The target is the 30S ribosome-binding factor RbfA from an unclassified Hydrogenobaculum.

Target sequence: MSKQKDMLKRTIEKEVANILVKDIENIPGFVTVNGVLLSEDGKNVLISISVLEKDKEDAVLKRLQSARDYIRHLLAKRIKTKSLPKIDFVVSKED

Starting minibinder: SEEEEEFASFVQELARQAVRAMRQIVKELRAKGEPSFETLAEAFAELLRQFRQNLEIYRRDLEENQ

Predicted starting complex, target first:
């Protein structure tokens, strides 16, 4: 169970990074996916990001949040599942 | 392979974004006054750290899929 969830987390991390770099236009900063937290019931995914430009964190977060449904759609297609968890984004505190 | 081509495409696009970000950072620093070498070096080092972090996500997935 935990091994399967760990593999899913790694796949989501990679595929979201791909989507953010290739498929989402007008992100107003340089974004890095730091990690993914999958809820115990598997219904929610929280994607932790950092933004190189500290003064652009809020703008980047708002841009990604506005695209959540689109990002989830692309992610579901890449993972080939109809039951992908709901996704959301947070900015990580760098130490 | 298709996975290697996807990774190369990811790296190419990420590099484009990194260059764009660095140009903007330098532009904004110069608007605040002439930035020191240390300030520029720290900004570039942080960009490289984050660039590497993006690549590590691919590396971890490739290792687990082998």
């Amino acid at each position: 169970m935990s091994k399967q969830k760990d593999m899913l987390k790694r796949t989501i991390e990679k595929e979201v990074a791909n989507i953010l770099v290739k498929d989402i236009e007008n992100i107003p900063g340089f974004v890095t996916v730091n990690g993914v937290l999958l809820s115990e019931d598997g219904k929610n995914v929280l994607i932790s990001i950092s933004v190189l430009e500290k003064d652009k964190e809020d703008a980047v977060l708002k841009r990604l949040q506005s695209a959540r449904d689109y990002i989830r759609h692309l992610l579901a297609k890449r993972i080939k599942t109809k039951s992908l968890p709901k996704i959301d984004f947070v900015v990580s505190k760098e130490d | 392979s298709e996975e290697e081509e996807e990774f190369a495409s990811f790296v190419q696009e990420l590099a484009r974004q990194a260059v764009r970000a660095m140009r903007q950072i330098v532009k904004e620093l110069r608007a605040k006054g002439e930035p020191s070498f240390e300030t520029l070096a720290e900004a570039f080092a942080e960009l490289l750290r984050q660039f590497r972090q993006n690549l590590e996500i691919y590396r971890r997935d490739l290792e687990e899929n082998q």

Every structure and binding effect described here is inferred by computation, and none has been measured.

## Step 1: S9H and R60K

We begin with S9H and R60K. Binder S9, in the first helix, grazes target K22, while R60, in the second, makes a salt bridge to target E13 near the like-charged R10. What these swaps produce is essentially unaltered predicted binding, so the starting design remains the running best. H9 rests against K22, and K60 finds no lasting partner. The changes may cancel, or both may matter little.

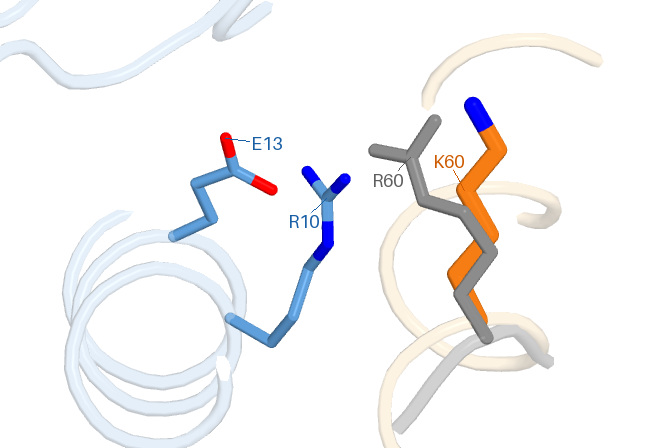
R60K beside target R10 and E13, with the old side chain gray, the new one orange and the target's residues blue, as in all the close-ups. Only one of the repeated predictions is pictured each time, with dashes for its possible hydrogen bonds; only those that persist from model to model count as bonds in the text.

## Step 2: L47K

Next is L47K, at a second-helix leucine nestled against target F30 and L52. Predicted binding is sharply down against the running best, and we drop the swap. The variant cannot be placed reliably on the target, probably because a charged side chain is costly to bury in this hydrophobic patch.

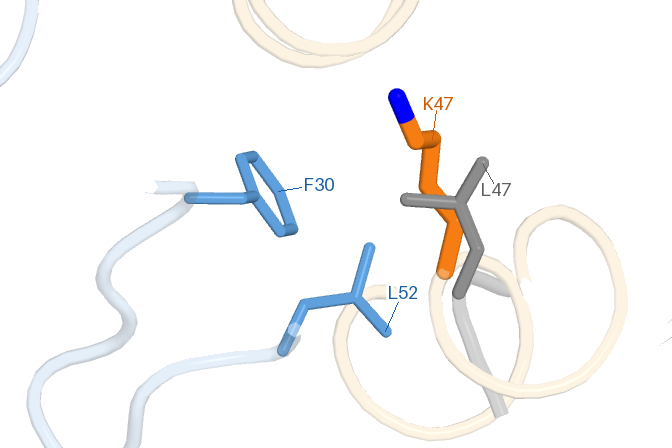
L47K with target F30 and L52.

## Step 3: D61F

Further along that helix, D61F replaces an aspartate that forms a salt bridge with target K14. In silico, the swap should raise affinity, and it joins the running best. F61 lies against target R10, T11 and K14, while binder E6 picks up a salt bridge to K14. Arginine and lysine have long hydrocarbon stems beneath their charges, and the ring likely benefits from covering them.

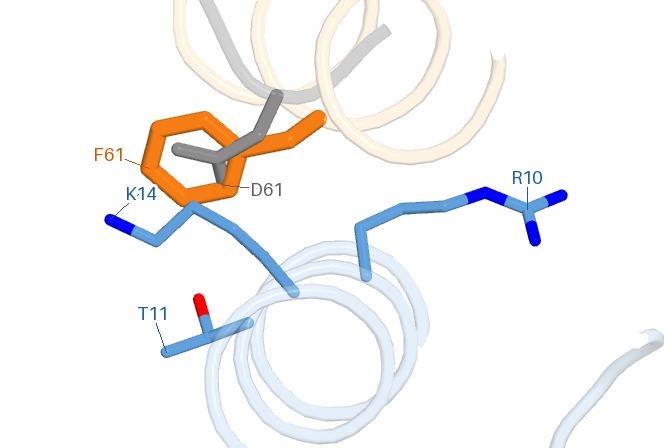
D61F with target R10, T11 and K14.

## Step 4: Y58T

Y58T changes a binder tyrosine that leans on target K14 and hydrogen-bonds to N18. The computed effect is strongly unfavorable for binding, so tyrosine stays. The binder adopts a different pose, with T58 against target L46. Because the whole arrangement moves, we cannot simply blame the lost tyrosine contacts.

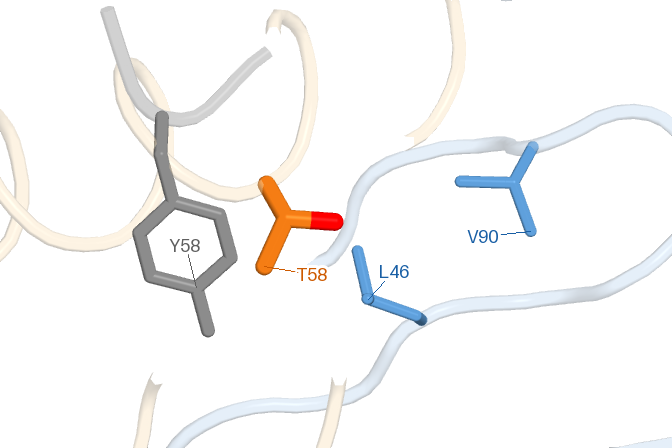
Y58T with target L46 and V90, the old binder laid onto the new pose.

## Step 5: Q17N and Q53K

Now we pair Q17N with Q53K. Binder Q17 touches target V21 and F30 and hydrogen-bonds to the V21 backbone, while Q53 sits against target T32. The pair likely favors complex formation, and both swaps carry forward. N17 keeps the F30 contact, and K53 only brushes T32. Elsewhere, binder E13 reaches target K22, E64 reaches M7, and Q50 trades its hydrogen bond to the L52 backbone for one to S50. These adjustments may explain the gain, but neither swap can be credited alone.

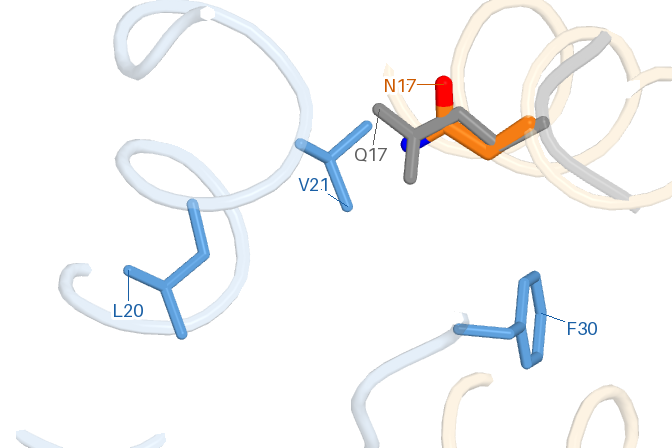
Q17N with target L20, V21 and F30.

## Step 6: F51Y and N65D

F51Y and N65D alter two marginal contacts: binder F51 skims target F30, and N65, near the chain's end, skims M7. What they produce is weaker predicted binding, and we keep neither. Both new residues remain just as peripheral. Some neighboring contacts shift, but nothing clearly explains the decline.

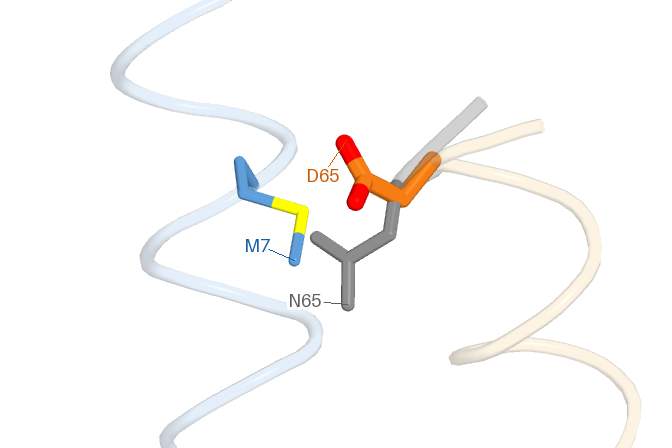
N65D with target M7.

## Step 7: F61R

With F61R we return to the binder ring covering target R10, T11 and K14. Modelled binding is far down against the running best, so F61 stays. R61 hydrogen-bonds to T11 and still touches K14, but puts its positive charge beside that lysine's. Repulsion and the loss of a broad nonpolar face probably both contribute.

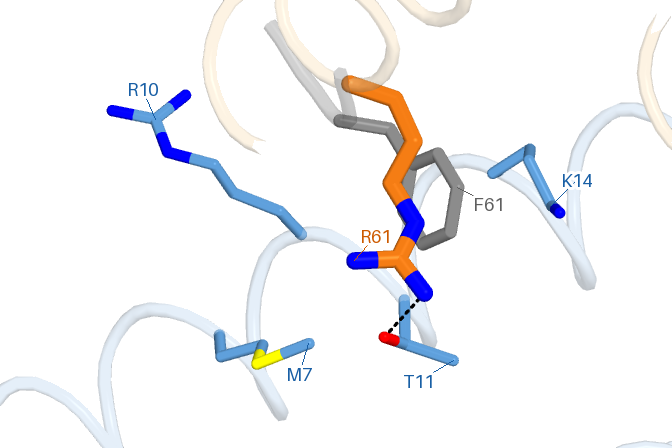
F61R with target M7, R10, T11 and K14.

## Step 8: E13A and L14E

In the first helix we try E13A and L14E. Binder E13 lies along target V21 and K22, and L14 meets F30. In silico, the pair should lower affinity greatly, and it is set aside. A13 hardly reaches its old partners, while E14 presses against V21 and F30. A carboxylate on that nonpolar surface is a plausible culprit, though the shortened side chain at 13 may share the blame.

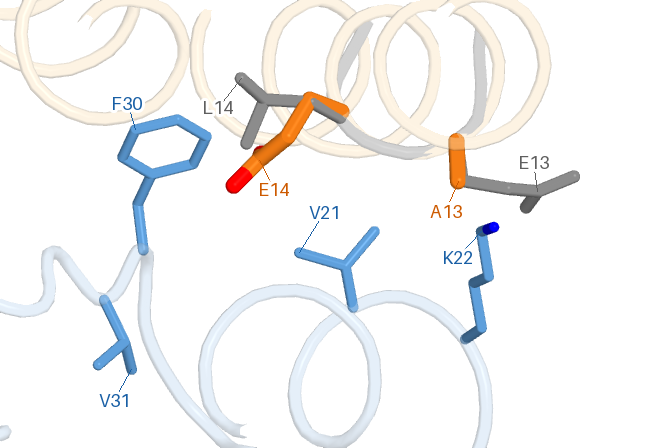
L14E and E13A with target V21, K22, F30 and V31.

## Step 9: L47G and F61V

L47G and F61V shrink two binder side chains, the leucine on target F30 and L52 and the phenylalanine on R10, T11 and K14. The predicted effect is highly unfavorable, and the running best stands. G47 is left with a faint L52 contact, and V61 keeps R10 and K14 but loses T11. Reduced hydrophobic coverage is a likely cause, and glycine may also loosen the helix. We cannot separate the two swaps.

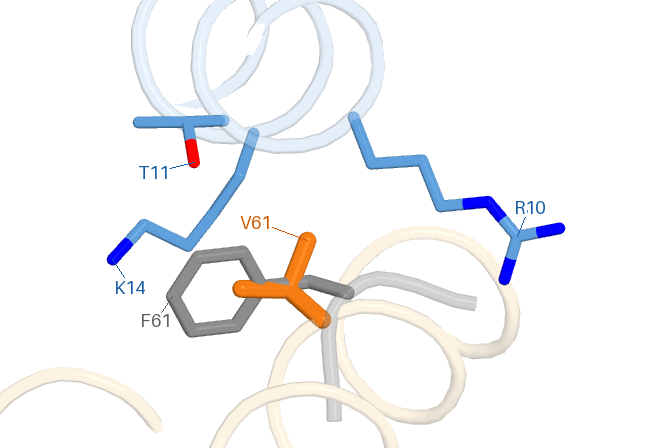
F61V with target R10, T11 and K14.

## Step 10: E3L and Q50H

Next come E3L and Q50H. Binder E3 has a salt bridge to target K14, while Q50 touches F30 and hydrogen-bonds to T32 and S50. Together the swaps likely favor complex formation, and both enter the running best. L3 now rests on K14, and H50 lies against F30 and L52. Each exchanges polar bonding for packing, which may suit these surfaces, although their separate contributions are unknown.

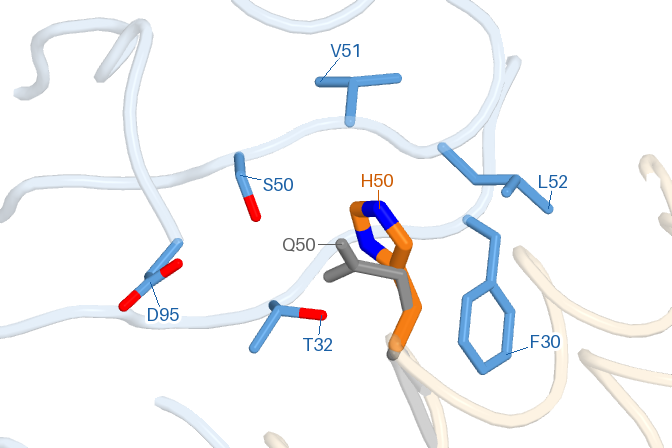
Q50H with target F30, T32, S50, V51, L52 and D95.

## Step 11: Y58P

Y58P revisits the binder tyrosine that touches target K14 and hydrogen-bonds to N18. What it produces is tighter predicted binding, and we carry it forward. P58 has no persistent target contact, but binder E6 settles against K14 and N18, and binder L14 against target V21. So the tyrosine's contacts appear dispensable here. Proline usually disturbs a helix and might subtly reshape this one, but the contacts do not explain why it helps when threonine, in an earlier design, hurt.

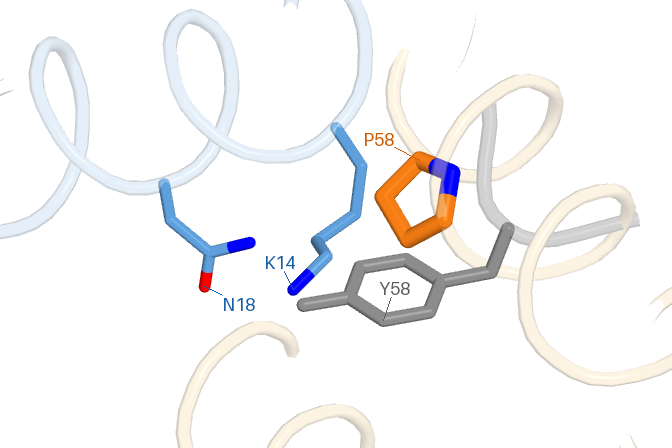
Y58P with target K14 and N18.

## Step 12: E6K and N54Y

Now we combine E6K and N54Y. Binder E6 touches target K14 and N18, forming a salt bridge with the lysine despite lying near E15. Binder N54 hydrogen-bonds to target T32 and the V31 backbone. Predicted binding falls steeply against the running best, and both swaps are discarded.

K6 merely grazes K22. Y54 spreads over target A17, V21, T32 and V33 and hydrogen-bonds to the A17 backbone, but loses asparagine's bonds. The wider contact apparently cannot repay the lost polar pairings, though either swap could dominate.

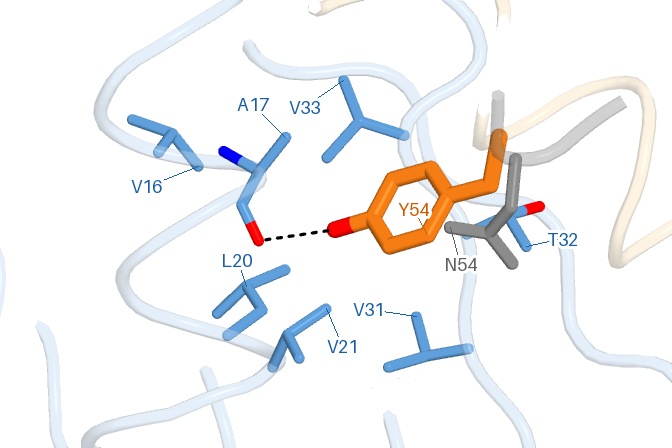
N54Y with target V16, A17, L20, V21, V31, T32 and V33.

## Step 13: L14I and A18R

L14I and A18R both face target F30, which binder L14 and A18 touch, with L14 also reaching V21. In silico, they should lower affinity severely, so we keep neither. No dependable binding arrangement emerges. A long, charged arginine may not fit where alanine sat, and isoleucine's different branching could add to the problem.

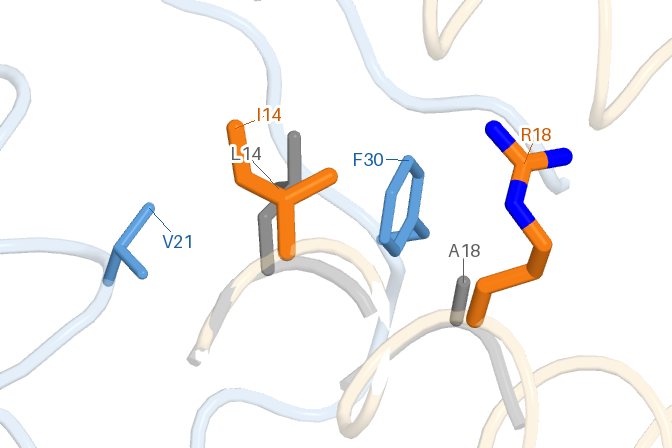
L14I and A18R with target V21 and F30, the variant laid onto the earlier design's pose.

## Step 14: E28S and R60N

E28S and R60N each remove a binder charge. E28 forms a salt bridge with target K56, close to D55, while R60 now just sits near the like-charged R10. The computed effect is very unfavorable for binding, and the running best is unchanged. The binder's placement becomes uncertain. Losing the K56 bridge could matter, as could putting serine and asparagine, both modest helix formers, into helices.

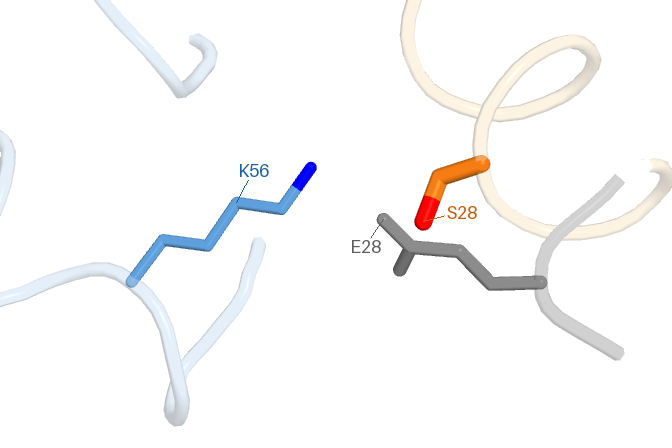
E28S with target K56.

## Step 15: R60K

Here R60K comes alone, at the binder arginine near target R10. It likely leaves complex formation about unaffected, and we retain arginine. As in the first step, K60 holds no consistent contact, suggesting that these two long, positive side chains are largely interchangeable here.

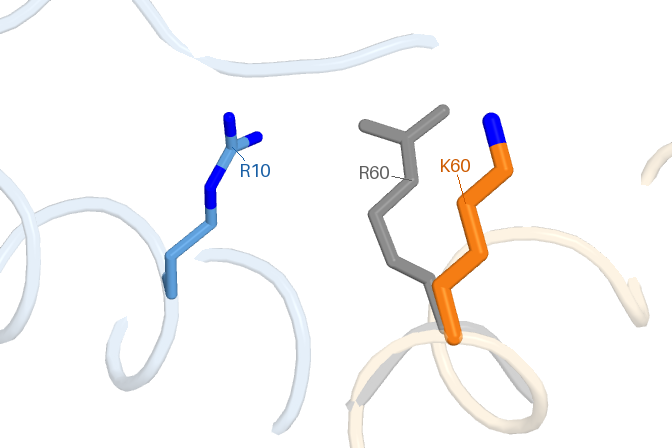
R60K with target R10.

## Step 16: I57D

I57D replaces a second-helix isoleucine wedged against target E13 and V33. What it produces is much weaker predicted binding, so isoleucine stays. The model offers no trustworthy complex. Aspartate would remove hydrophobic contact with V33 and put a negative charge beside target E13, and both are probably costly.

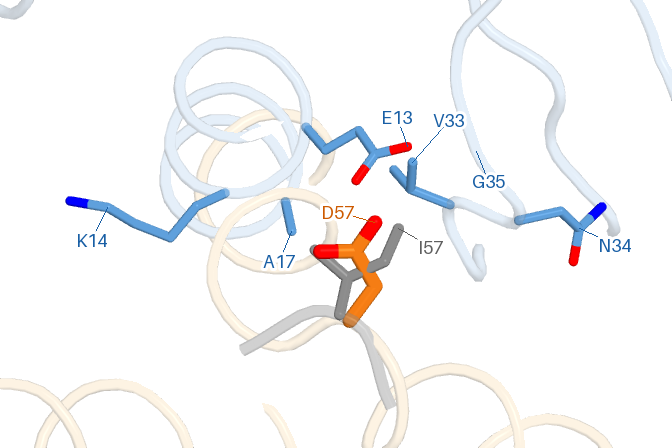
I57D with target E13, K14, A17, V33, N34 and G35, the variant laid onto the earlier design's pose.

## Step 17: N54R

N54R changes only the binder asparagine that hydrogen-bonds to target T32 and the V31 backbone. Modelled binding is far below the running best, and we reject the swap. No convincing pose is found. Arginine can donate hydrogen bonds, but it is probably too long to reproduce this close fit against the target's strand.

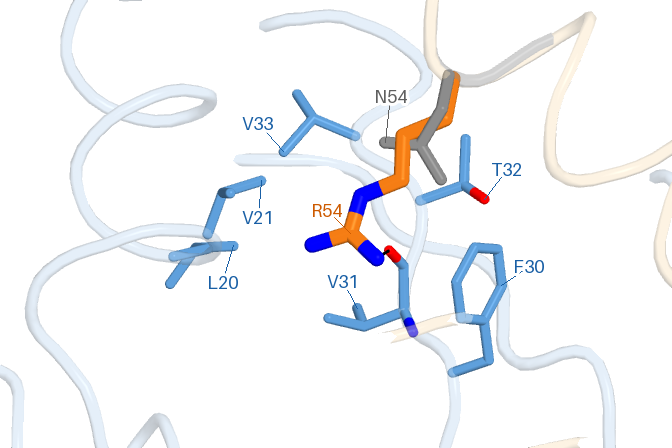
N54R with target L20, V21, F30, V31, T32 and V33.

## Step 18: I25V and N54D

I25V trims a binder isoleucine touching target E53, and N54D puts an acid at the position bonded to target V31 and T32. In silico, the pair should lower affinity drastically, and neither is kept. Again the pose is unresolved. Aspartate matches asparagine's size but lacks its hydrogen-bond donor, so a need for the short amide would fit all three replacements at 54. Still, I25V may contribute.

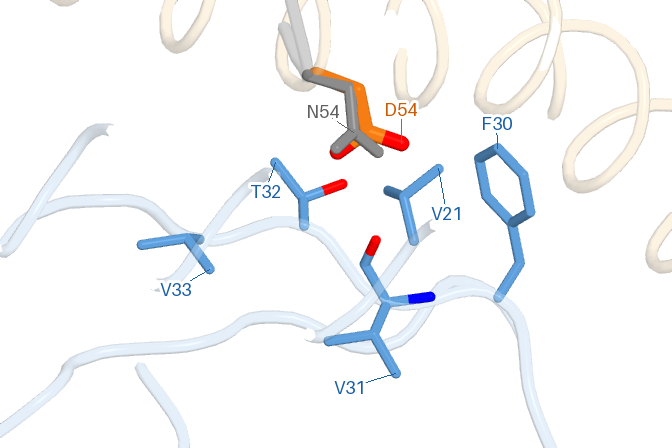
N54D with target V21, F30, V31, T32 and V33, the variant laid onto the earlier design's pose.

## Step 19: E13R and E64R

E13R and E64R reverse two binder charges. E13 lies against target K22, and E64 makes a salt bridge with target R10. The predicted effect is unfavorable, and we drop both. R13 keeps the K22 contact and hydrogen-bonds to its backbone, while R64 touches R10, pairing like charges. Adding positive charge beside these basic residues probably outweighs the new bond.

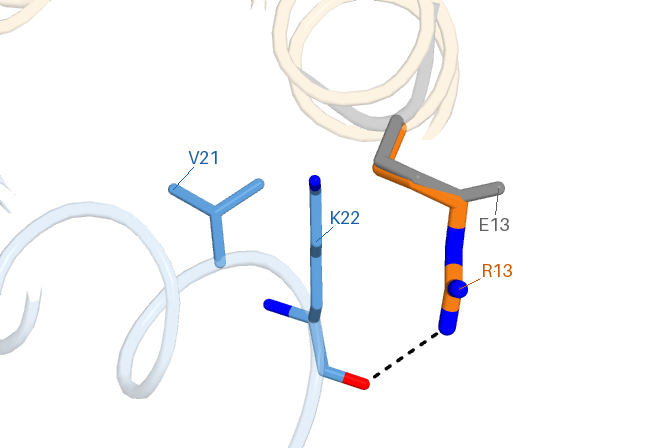
E13R with target V21 and K22.

## What this target wants

The overall best is the design from step 11, carrying E3L, Q17N, Q50H, Q53K, Y58P and D61F. It is predicted to bind far better than the start, with a confidently modelled interface.

Final minibinder: SELEEEFASFVQELARNAVRAMRQIVKELRAKGEPSFETLAEAFAELLRHFRKNLEIPRRFLEENQ

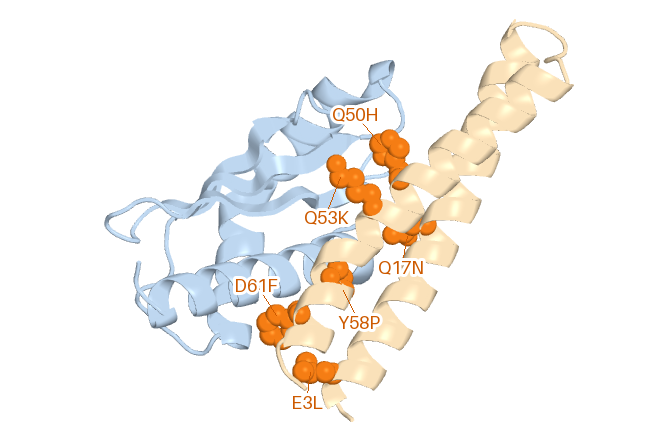
The whole final complex, with the target pale blue, the binder pale orange and the side chains that differ from the start as orange spheres.

The predictions favor a snug, largely nonpolar face over target V21, F30 and L52. Binder L14, A18, A21, L47 and H50 supply it, with F10, never varied, extending it toward target A17 and N18. Beside that face, they favor a short amide at binder 54 for target V31 and T32, and a hydrophobic residue at 57 for target V33.

Over the stems of target R10 and K14, they favor an aromatic ring at binder 61. Acids at binder 6, 28 and 64 pair with target K14, K56 and R10 and seem worth keeping, although each was changed only alongside another swap. Position 60 accepts arginine or lysine, and 58 need not touch the target, though it is sensitive to which residue sits there.

The predictions argue against charges in the hydrophobic patches, shrinking the large nonpolar side chains, replacing binder N54, and adding positive charge against the target's R10 and K14.